Target, a DUF4304 domain-containing protein from Chloroflexota: MPKPKLTPEVKLQADAIVARFNVEQLRGQSWAHYVTNYRGAHLYLGHQRGGRFWPICRLTYTGDMNRWEFAIYKYSDEAYDPDEWFFTGAEEVDGTIEGAMRAGLKAYPP
Parent sequence, an antibody Fv numbered sequentially along each chain: VH: DVQLVESGGGLVQPGGSRKLSCSASGFSFMEYSAHWVRQAPEKGLEWVAYIKSRSGKTYYADTVKGRFTISRDDPKNTLFLQMTSLRSEDTAMYYCVRKEILSPYKLEYFWGQGTTLTVSS VL: DIVMTQATSSVPVTPGESVSISCRSSKSVLNEFGFTLLYWFLQRPGQSPQLLIYRLDDRASGVPDRFSGSGSGTAFTLTISRLEAEDVGVYYCMQILENTRTFGAGTKLELK

This is the structural model for those sequences.
Amino acid sequence: MPKPKLTPEVKLQADAIVARFNVEQLRGQSWAHYVTNYRGAHLYLGHQRGGRFWPICRLTYTGDMNRWEFAIYKYSDEAYDPDEWFFTGAEEVDGTIEGAMRAGLKAYPP
Amino acid sequence: DVQLVESGGGLVQPGGSRKLSCSASGFSFMEYSAHWVRQAPEKGLEWVAYIKSRSGKTYYADTVKGRFTISRDDPKNTLFLQMTSLRSEDTAMYYCVRKEILSPYKLEYFWGQGTTLTVSS
Amino acid sequence: DIVMTQATSSVPVTPGESVSISCRSSKSVLNEFGFTLLYWFLQRPGQSPQLLIYRLDDRASGVPDRFSGSGSGTAFTLTISRLEAEDVGVYYCMQILENTRTFGAGTKLELK
């Protein structure tokens, strides 16, 4: 069974969702705006600060824009942990990019 | 107050078994990754094992793989290291260690005072 | 496993001097986000280890600014400016890029 591809079209849709969230939910808080990075089937959400990407969470494409798999970045382990669900904001994770962004704001308040 | 208190050390013969315990107060082990680190007499630090928060996935140093088992009892808030097939090179002070914070800017390690295991005939 | 090497086992020191401690890794400990996952710990005589520096050059809470970390690639340095008597002990580097954490063998600072 071939794995779903994170196509250019999916990346454009994801970037648009992130950009809209930043404008609507984080207006006036540019330090808290999310940036996106892509590798393989993964979308990495984080902040760009001091020329460095500061990870918050990773989403993994499943072929459905409403069913992204989620992993929080744990700075204590310096790694993503897809099995970690005990953190402030975990209740916001619903398979959407917006849900992941809300979860990230609660886990890592700006 | 965060406290980590190790126990269960002592003298054991080669080939024997021993279970170390670490009792925690002021936090829940389920919420954090927890580690065992050892230090042989007059020697450096060696990371032994850790158990991830909530999921309970475990990782081991090659020197102890197959002989040691890290586990936790979440209702009792206690971390364990079950050791078998003990060797003289396992003689060390064993520290229980917890990583404090899900924060990019404030990483802290909490260490217990250690418990000494001596493996000798 | 990534091997961490501290070639110098002991350095005699005098208060007030600046001291550097070296550490090398068998391969890069740089992650895909630009963090160098190299940590420094101090173990003072009779005490449990204490975190000094994380992610190459970030000081842990309460660590004086006379401690600084630097390096790149596989070569790393901890520098102590204006050393104080309380700074004696054993310094360990550690990598956390891999789940299997590894320490260097340690470098002991001793008063002359």
Every structure and every verdict below is computed by a prediction model, and none is a laboratory measurement.

Summarise the binding consequence of the heavy-chain S53Y + R54M + S55R + light-chain F35L mutant for the target.
Prediction: Reduced binding, so the parent sequence stands. Light-chain Phe35, in CDR-L1, lies against the target's Arg52, Trp54, Pro55 and Tyr75. In CDR-H2, Ser53 hydrogen-bonds to Lys74 and Glu84, Arg54 packs against Phe86 and Ser55 touches Asp83. The model cannot place the replacements reliably, so the blame cannot be divided among the four changes.

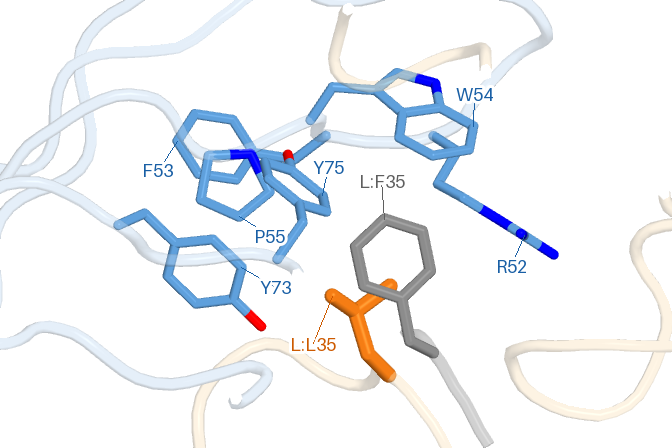
Close-up of light-chain F35L, with the old side chain gray, the new one orange and the target's Arg52, Phe53, Trp54, Pro55, Tyr73 and Tyr75 blue. Throughout, dashed lines are the polar contacts of just the one model drawn; some don't hold up in repeat predictions, and the text doesn't count them.

Does light-chain F35N leave binding unchanged?
Prediction: No, binding goes down, and the parent sequence is kept. This change stands alone, so the loss belongs to it in this background. Phe35 offers a broad aromatic face to the target's Trp54 and Tyr75; Asn is smaller and polar, which may forfeit some of that packing. Its new position is not predicted with confidence.

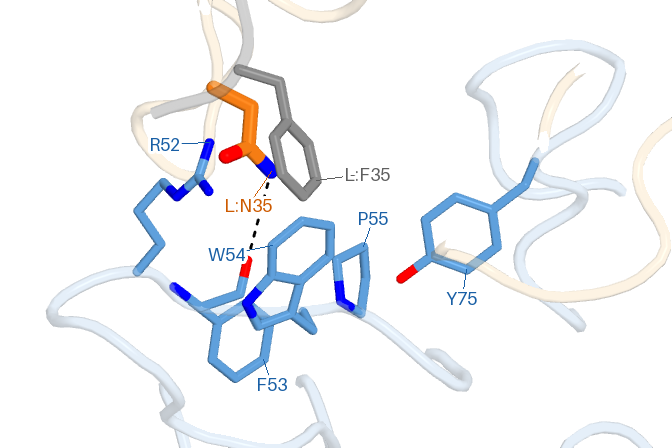
Close-up of light-chain F35N with the target's Arg52, Phe53, Trp54, Pro55 and Tyr75.

Evaluate how heavy-chain S33N + P104I + Y109I + light-chain F35I affects this binder compared with the parent sequence.
Prediction: It probably underperforms the parent sequence, which is retained. Heavy-chain Ser33, in CDR-H1, hydrogen-bonds to the target's Asp77, and Pro104, in CDR-H3, packs on Trp54, Tyr75 and Tyr108. Tyr109 has no lasting contact. Light-chain Ile35 is greasy but not aromatic, a possible handicap beside Trp54. No new side chain is placed dependably, so the cause stays open.

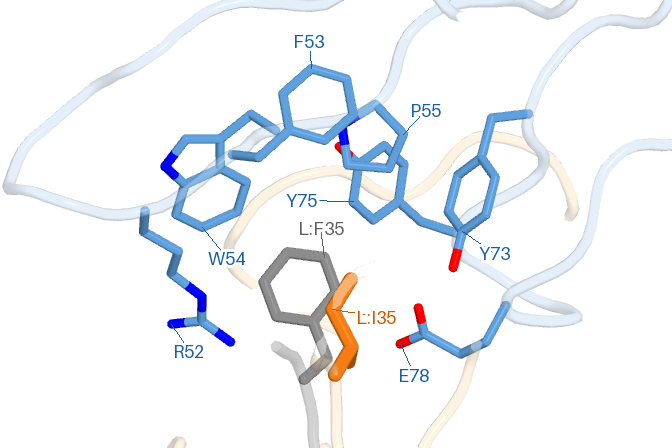
Close-up of light-chain F35I with the target's Arg52, Phe53, Trp54, Pro55, Tyr73, Tyr75 and Glu78.

Is the heavy-chain S55G + S103G + light-chain F35D mutant worth pursuing for binding?
Prediction: No, it binds far worse, and the parent sequence remains. Heavy-chain Ser55 packs on the target's Asp83, while Ser103, in CDR-H3, only grazes Tyr75 and Tyr108. Both become Gly, with no side chain to offer. Light-chain Asp35 puts a charge where Phe35 met Trp54 and Pro55, which may be costly, though the modelled positions are too uncertain to confirm it.

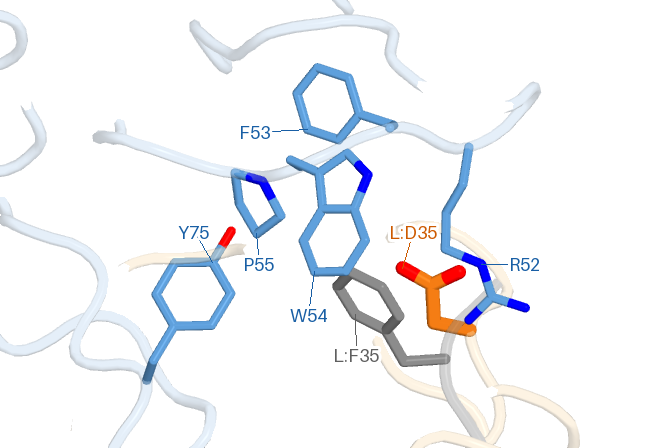
Close-up of light-chain F35D with the target's Arg52, Phe53, Trp54, Pro55 and Tyr75.

Would light-chain N31R tighten or loosen the grip on the target?
Prediction: Tighten it, by a wide margin; Arg31 is carried into the parent sequence. In CDR-L1, Asn31 makes only slight contact with the target's Tyr73. Arg31 hydrogen-bonds to the backbone of Glu78 and packs on Ala79. As the only change, it earns the credit, probably because the longer side chain reaches further. Nearby, heavy-chain Lys52 now also packs on Asp77.

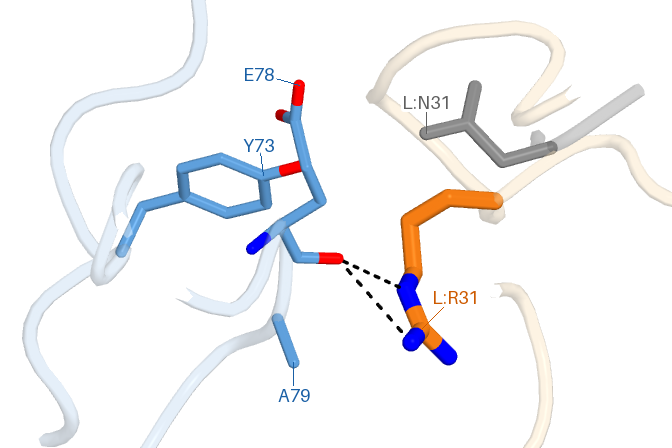
Close-up of light-chain N31R with the target's Tyr73, Glu78 and Ala79.

How would binding to the target shift if the binder took on heavy-chain K52R + light-chain R31N + D57E?
Prediction: It would likely weaken, so Arg31 and the rest of the parent sequence stay. Light-chain Asn31 falls back to a faint touch on the target's Tyr73, which fits the gain seen when Arg arrived. Heavy-chain Lys52, in CDR-H2, has a salt bridge with Asp81; Arg52 keeps the charge but only brushes Asp77 and Asp81. Light-chain Glu57, in CDR-L2, preserves Asp57's salt bridge with Arg52.

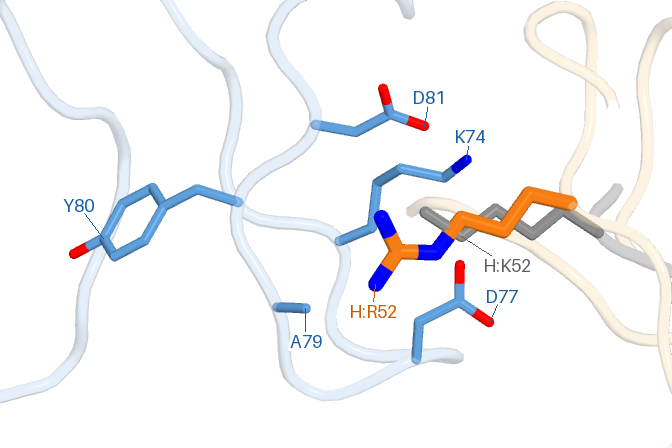
Close-up of heavy-chain K52R with the target's Lys74, Asp77, Ala79, Tyr80 and Asp81.

Summarise the binding consequence of the heavy-chain S33N + K57R + P104I + light-chain T100P mutant for the target.
Prediction: Enhanced binding, and all four changes join the parent sequence. Heavy-chain Asn33 hydrogen-bonds to the target's Asp77, where Ser33 had come to make only light contact. Arg57, in CDR-H2, forms salt bridges with Asp81 and Asp83, where Lys57 had no steady partner. Ile104 keeps Pro104's packing on Tyr75 and Tyr108; light-chain Pro100, in CDR-L3, touches nothing. The added charge pairing may help, but the changes are not separated.

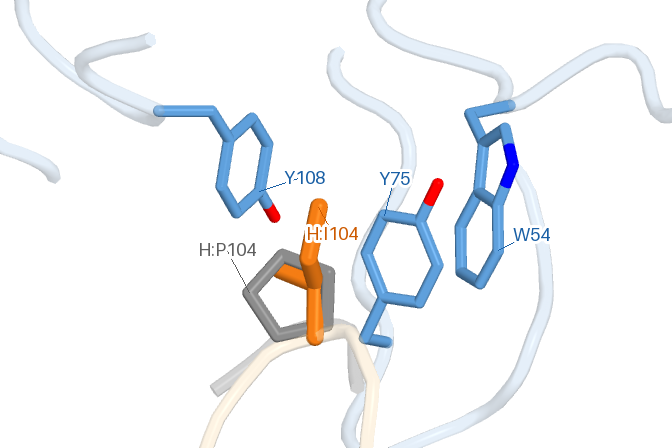
Close-up of heavy-chain P104I with the target's Trp54, Tyr75 and Tyr108.

Does heavy-chain Y50K + I101F + light-chain R55W leave binding unchanged?
Prediction: No, binding goes down sharply, and the parent sequence is unchanged. Light-chain Arg55, in CDR-L2, has a salt bridge with the target's Glu78; Trp55 packs on Trp54 and Tyr75 instead. Losing that charge pair may outweigh the new salt bridge from heavy-chain Lys50, in CDR-H2, to Asp77. Phe101, in CDR-H3, touches Tyr75 and Ser76 just as Ile101 did.

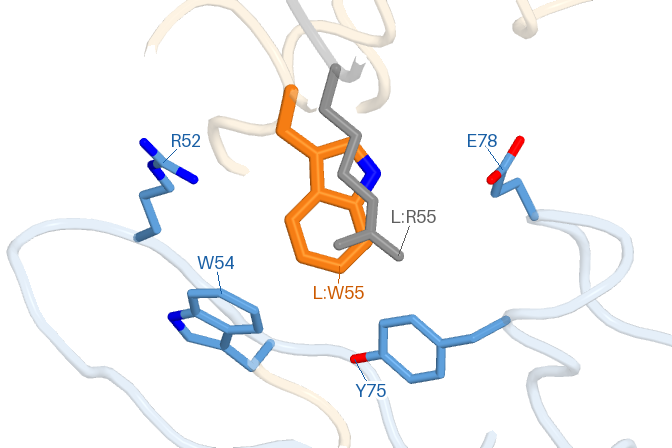
Close-up of light-chain R55W with the target's Arg52, Trp54, Tyr75 and Glu78.

Evaluate how heavy-chain L107F + light-chain G34S + L37F + D58L affects this binder compared with the parent sequence.
Prediction: It probably underperforms the parent sequence by a large margin, and none of it is kept. Light-chain Asp58, in CDR-L2, pairs with the target's Arg52; uncharged Leu58 can only pack there and on Trp54, a likely weakness. In CDR-L1, Ser34 gains a hydrogen bond to Tyr73 and Phe37 still packs on Glu78. Heavy-chain Phe107 grazes Glu78, as Leu107 did.

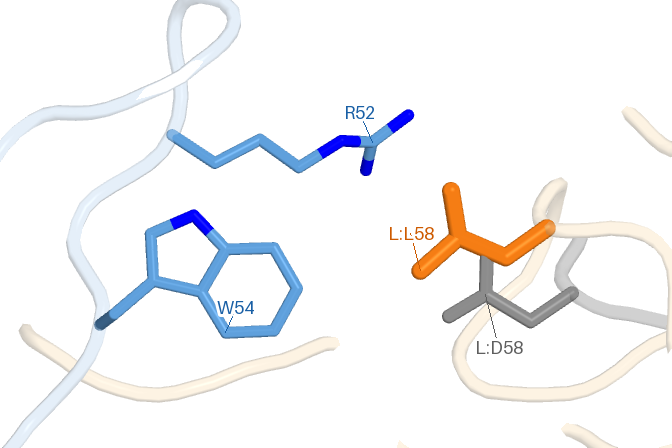
Close-up of light-chain D58L with the target's Arg52 and Trp54.

Is the heavy-chain Y50V + S53L + R54Y + light-chain F33P mutant worth pursuing for binding?
Prediction: No, it binds worse, so the parent sequence holds. Light-chain Phe33, in CDR-L1, spreads over the target's Asn37, Tyr38, Arg39, Tyr44 and Phe53. The smaller Pro33 packs only on Phe53, with a backbone-to-backbone hydrogen bond there, and this lost surface may matter. In CDR-H2, Tyr54 keeps the packing on Phe86, Val50 loses a light touch on Asp77, and Leu53 adds little.

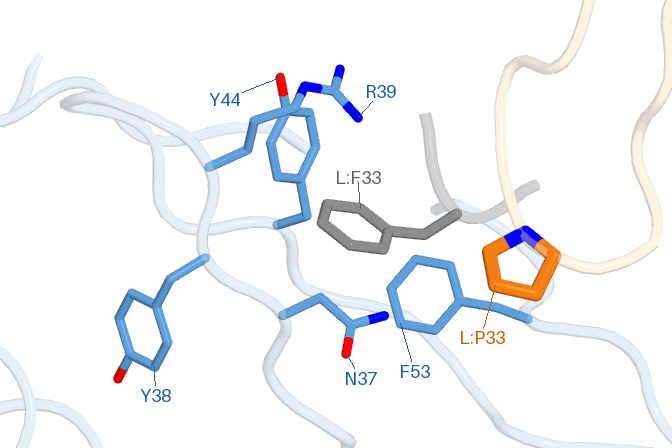
Close-up of light-chain F33P with the target's Asn37, Tyr38, Arg39, Tyr44 and Phe53.

Would heavy-chain E100K + I101V + light-chain F35N tighten or loosen the grip on the target?
Prediction: Tighten it; all three changes enter the parent sequence. Light-chain Asn35 trades Phe35's wide packing for a hydrogen bond to the target's Arg52 and contact with Trp54. The same change alone was predicted to hurt the starting binder, so background or companions seem to matter, and the contacts do not settle which. In CDR-H3, Val101 packs on Tyr75 and Ser76 like Ile101, and Lys100 has no steady contact.

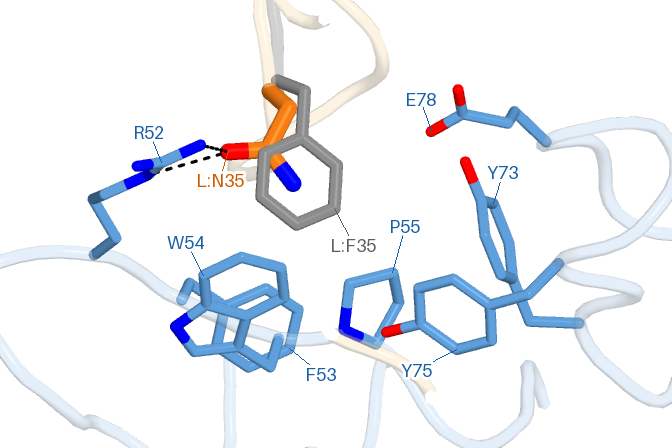
Close-up of light-chain F35N with the target's Arg52, Phe53, Trp54, Pro55, Tyr73, Tyr75 and Glu78.

How would binding to the target shift if the binder took on heavy-chain S55N + Y105N + light-chain L37F?
Prediction: It would likely weaken greatly, leaving the parent sequence in place. Heavy-chain Tyr105, in CDR-H3, hydrogen-bonds to the target's Arg49 and packs on Arg49 and Trp54. Asn105 has no aromatic ring for that packing, a plausible part of the loss. Ser55 only skims Glu84, and light-chain Leu37 packs on Glu78. None of the new side chains has a trustworthy predicted position.

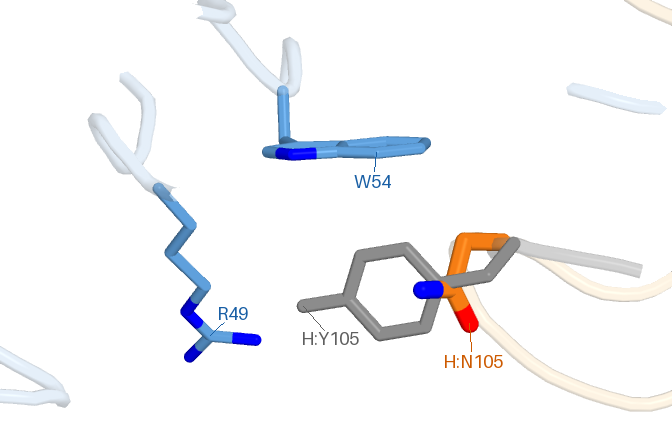
Close-up of heavy-chain Y105N with the target's Arg49 and Trp54.

Summarise the binding consequence of the heavy-chain R57N + I104G + light-chain F33N mutant for the target.
Prediction: Strongly reduced binding; the parent sequence stays. Each change removes a side chain with a clear role: heavy-chain Arg57 pairs with the target's Asp81 and Asp83, Ile104 packs on Tyr75 and Tyr108, and light-chain Phe33 covers Tyr44 and Phe53. Losing charge and greasy surface together probably hurts, but the replacements are poorly resolved and their shares unknown.

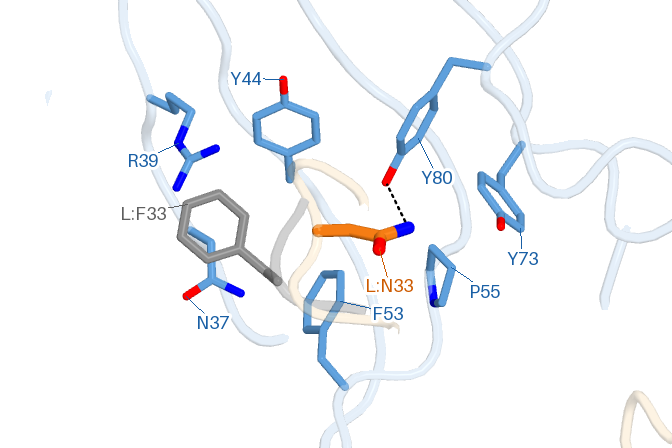
Close-up of light-chain F33N with the target's Asn37, Arg39, Tyr44, Phe53, Pro55, Tyr73 and Tyr80.

Does heavy-chain Y105W + L107N + light-chain G34W leave binding unchanged?
Prediction: No, binding goes down by a wide margin, and the parent sequence is kept. Heavy-chain Trp105 is aromatic but packs only on the target's Arg49, without Tyr105's hydrogen bond or its contact with Trp54. Light-chain Trp34 gains packing on Tyr44, Phe53, Pro55 and Tyr80. The whole binder moves in the model, perhaps to fit the bulk, and Arg57 loses its salt bridge with Asp81. Asn107 makes only marginal contact.

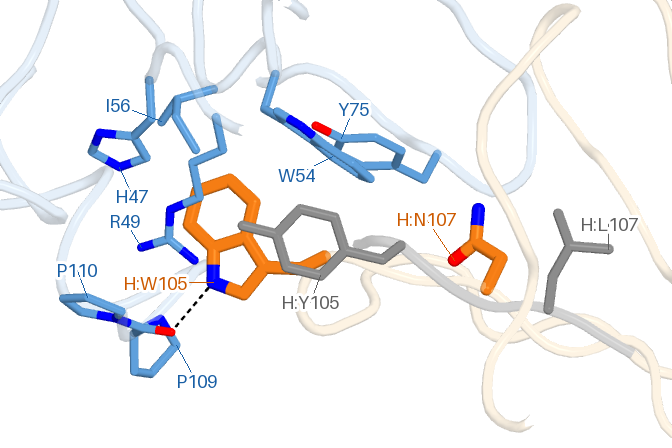
Close-up of heavy-chain Y105W + L107N with the target's His47, Arg49, Trp54, Ile56, Tyr75, Pro109 and Pro110.

Evaluate how heavy-chain S53D + K99V + K106E + light-chain N35Y affects this binder compared with the parent sequence.
Prediction: It probably matches the parent sequence, which is not replaced. Gains and losses may offset. Heavy-chain Asp53 pairs with the target's Lys74 but sits near like-charged Glu84. Val99, in CDR-H3, gives up Lys99's salt bridge with Glu78. Light-chain Tyr35 packs on Arg52, Trp54 and Pro55 and hydrogen-bonds to Glu78, while Tyr39 loses its own bond there. Glu106 has no steady contact.

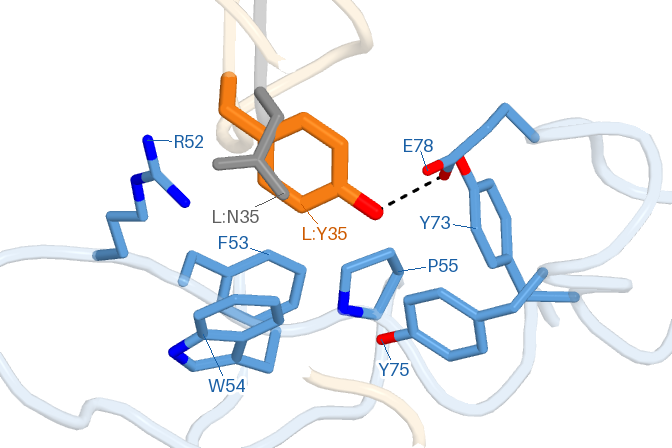
Close-up of light-chain N35Y with the target's Arg52, Phe53, Trp54, Pro55, Tyr73, Tyr75 and Glu78.

Is the heavy-chain I104V + Y105D + light-chain Y39F mutant worth pursuing for binding?
Prediction: No, it binds far worse, and the parent sequence survives intact. Heavy-chain Asp105 still packs on the target's Trp54 but has no contact with Arg49. Light-chain Phe39, in CDR-L1, lacks the hydroxyl of Tyr39 and loses the hydrogen bond to Glu78. These missing polar contacts may contribute. Val104 keeps Ile104's packing on Tyr75 and Tyr108.

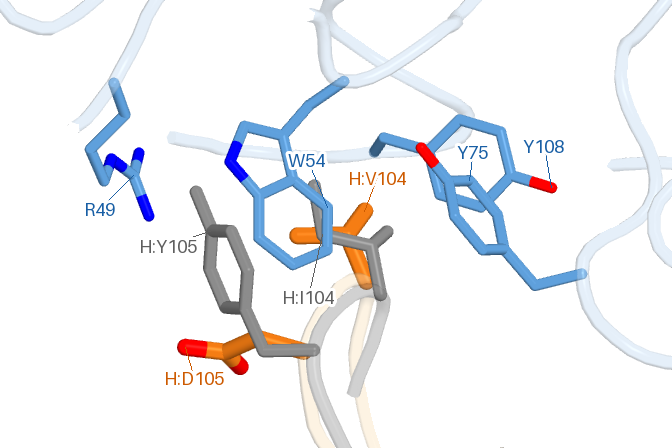
Close-up of heavy-chain I104V + Y105D with the target's Arg49, Trp54, Tyr75 and Tyr108.

Would light-chain R31Y + N35F + L37Y tighten or loosen the grip on the target?
Prediction: Loosen it considerably, so the parent sequence is unaltered. Tyr31 still packs on the target's Tyr73, Ala79 and Tyr80, but its hydrogen bond moves from the backbone of Glu78 to that of Tyr80. Phe35 regains broad packing and loses Asn35's bond to Arg52. Tyr37 even adds hydrogen bonds. The contacts do not account for so large a drop.

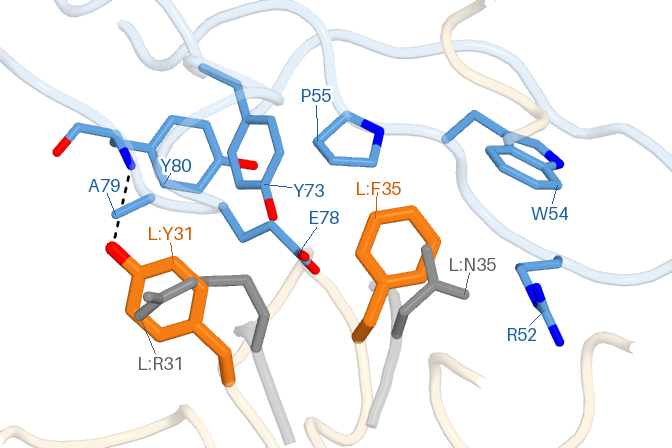
Close-up of light-chain R31Y + N35F with the target's Arg52, Trp54, Pro55, Tyr73, Glu78, Ala79 and Tyr80.

The best design overall carries heavy-chain S33N + K57R + E100K + I101V + P104I and light-chain N31R + F35N + T100P, and is predicted to bind far better than the starting binder: VH: DVQLVESGGGLVQPGGSRKLSCSASGFSFMEYNAHWVRQAPEKGLEWVAYIKSRSGRTYYADTVKGRFTISRDDPKNTLFLQMTSLRSEDTAMYYCVRKKVLSIYKLEYFWGQGTTLTVSS VL: DIVMTQATSSVPVTPGESVSISCRSSKSVLREFGNTLLYWFLQRPGQSPQLLIYRLDDRASGVPDRFSGSGSGTAFTLTISRLEAEDVGVYYCMQILENPRTFGAGTKLELK

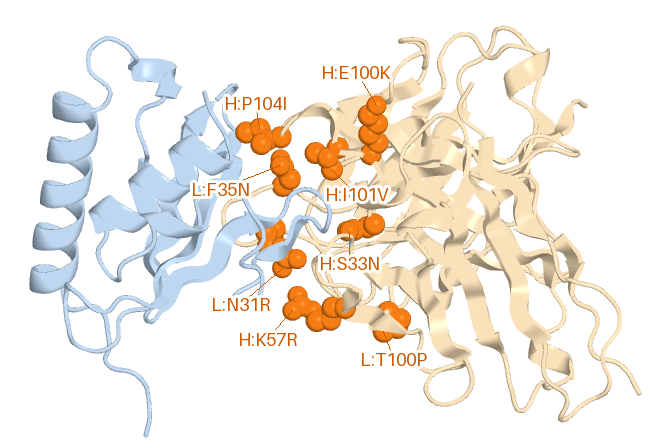
The whole final complex, with the target pale blue, the binder pale orange and the side chains that differ from the start shown as orange spheres.

What does this target want from a binder? The predictions favor positive charge facing its acidic stretch: heavy-chain Lys52 and Arg57 toward Asp77, Asp81, Asp83 and Glu84, and light-chain Arg55 toward Glu78. Charge alone is no guarantee, since Lys50 appears in a much weaker mutant, and Lys99 may be replaceable. Light-chain Arg31 has the clearest support, having been tested alone. Light-chain Asp57 and Asp58 suit Arg52.

Aromatic side chains look valuable at heavy-chain Tyr105, which meets Arg49 and Trp54, and light-chain Phe33, which covers Tyr44 and Phe53. Heavy-chain 104 seems to want a greasy residue against Tyr75 and Tyr108, and light-chain Leu37 is best left alone. Light-chain 35 depends on its surroundings: Asn is predicted to fail early yet features in the best design. Avoid stripping these contacts or forcing bulk into light-chain Gly34, remembering that most of these changes were tested in company, so their separate effects remain uncertain.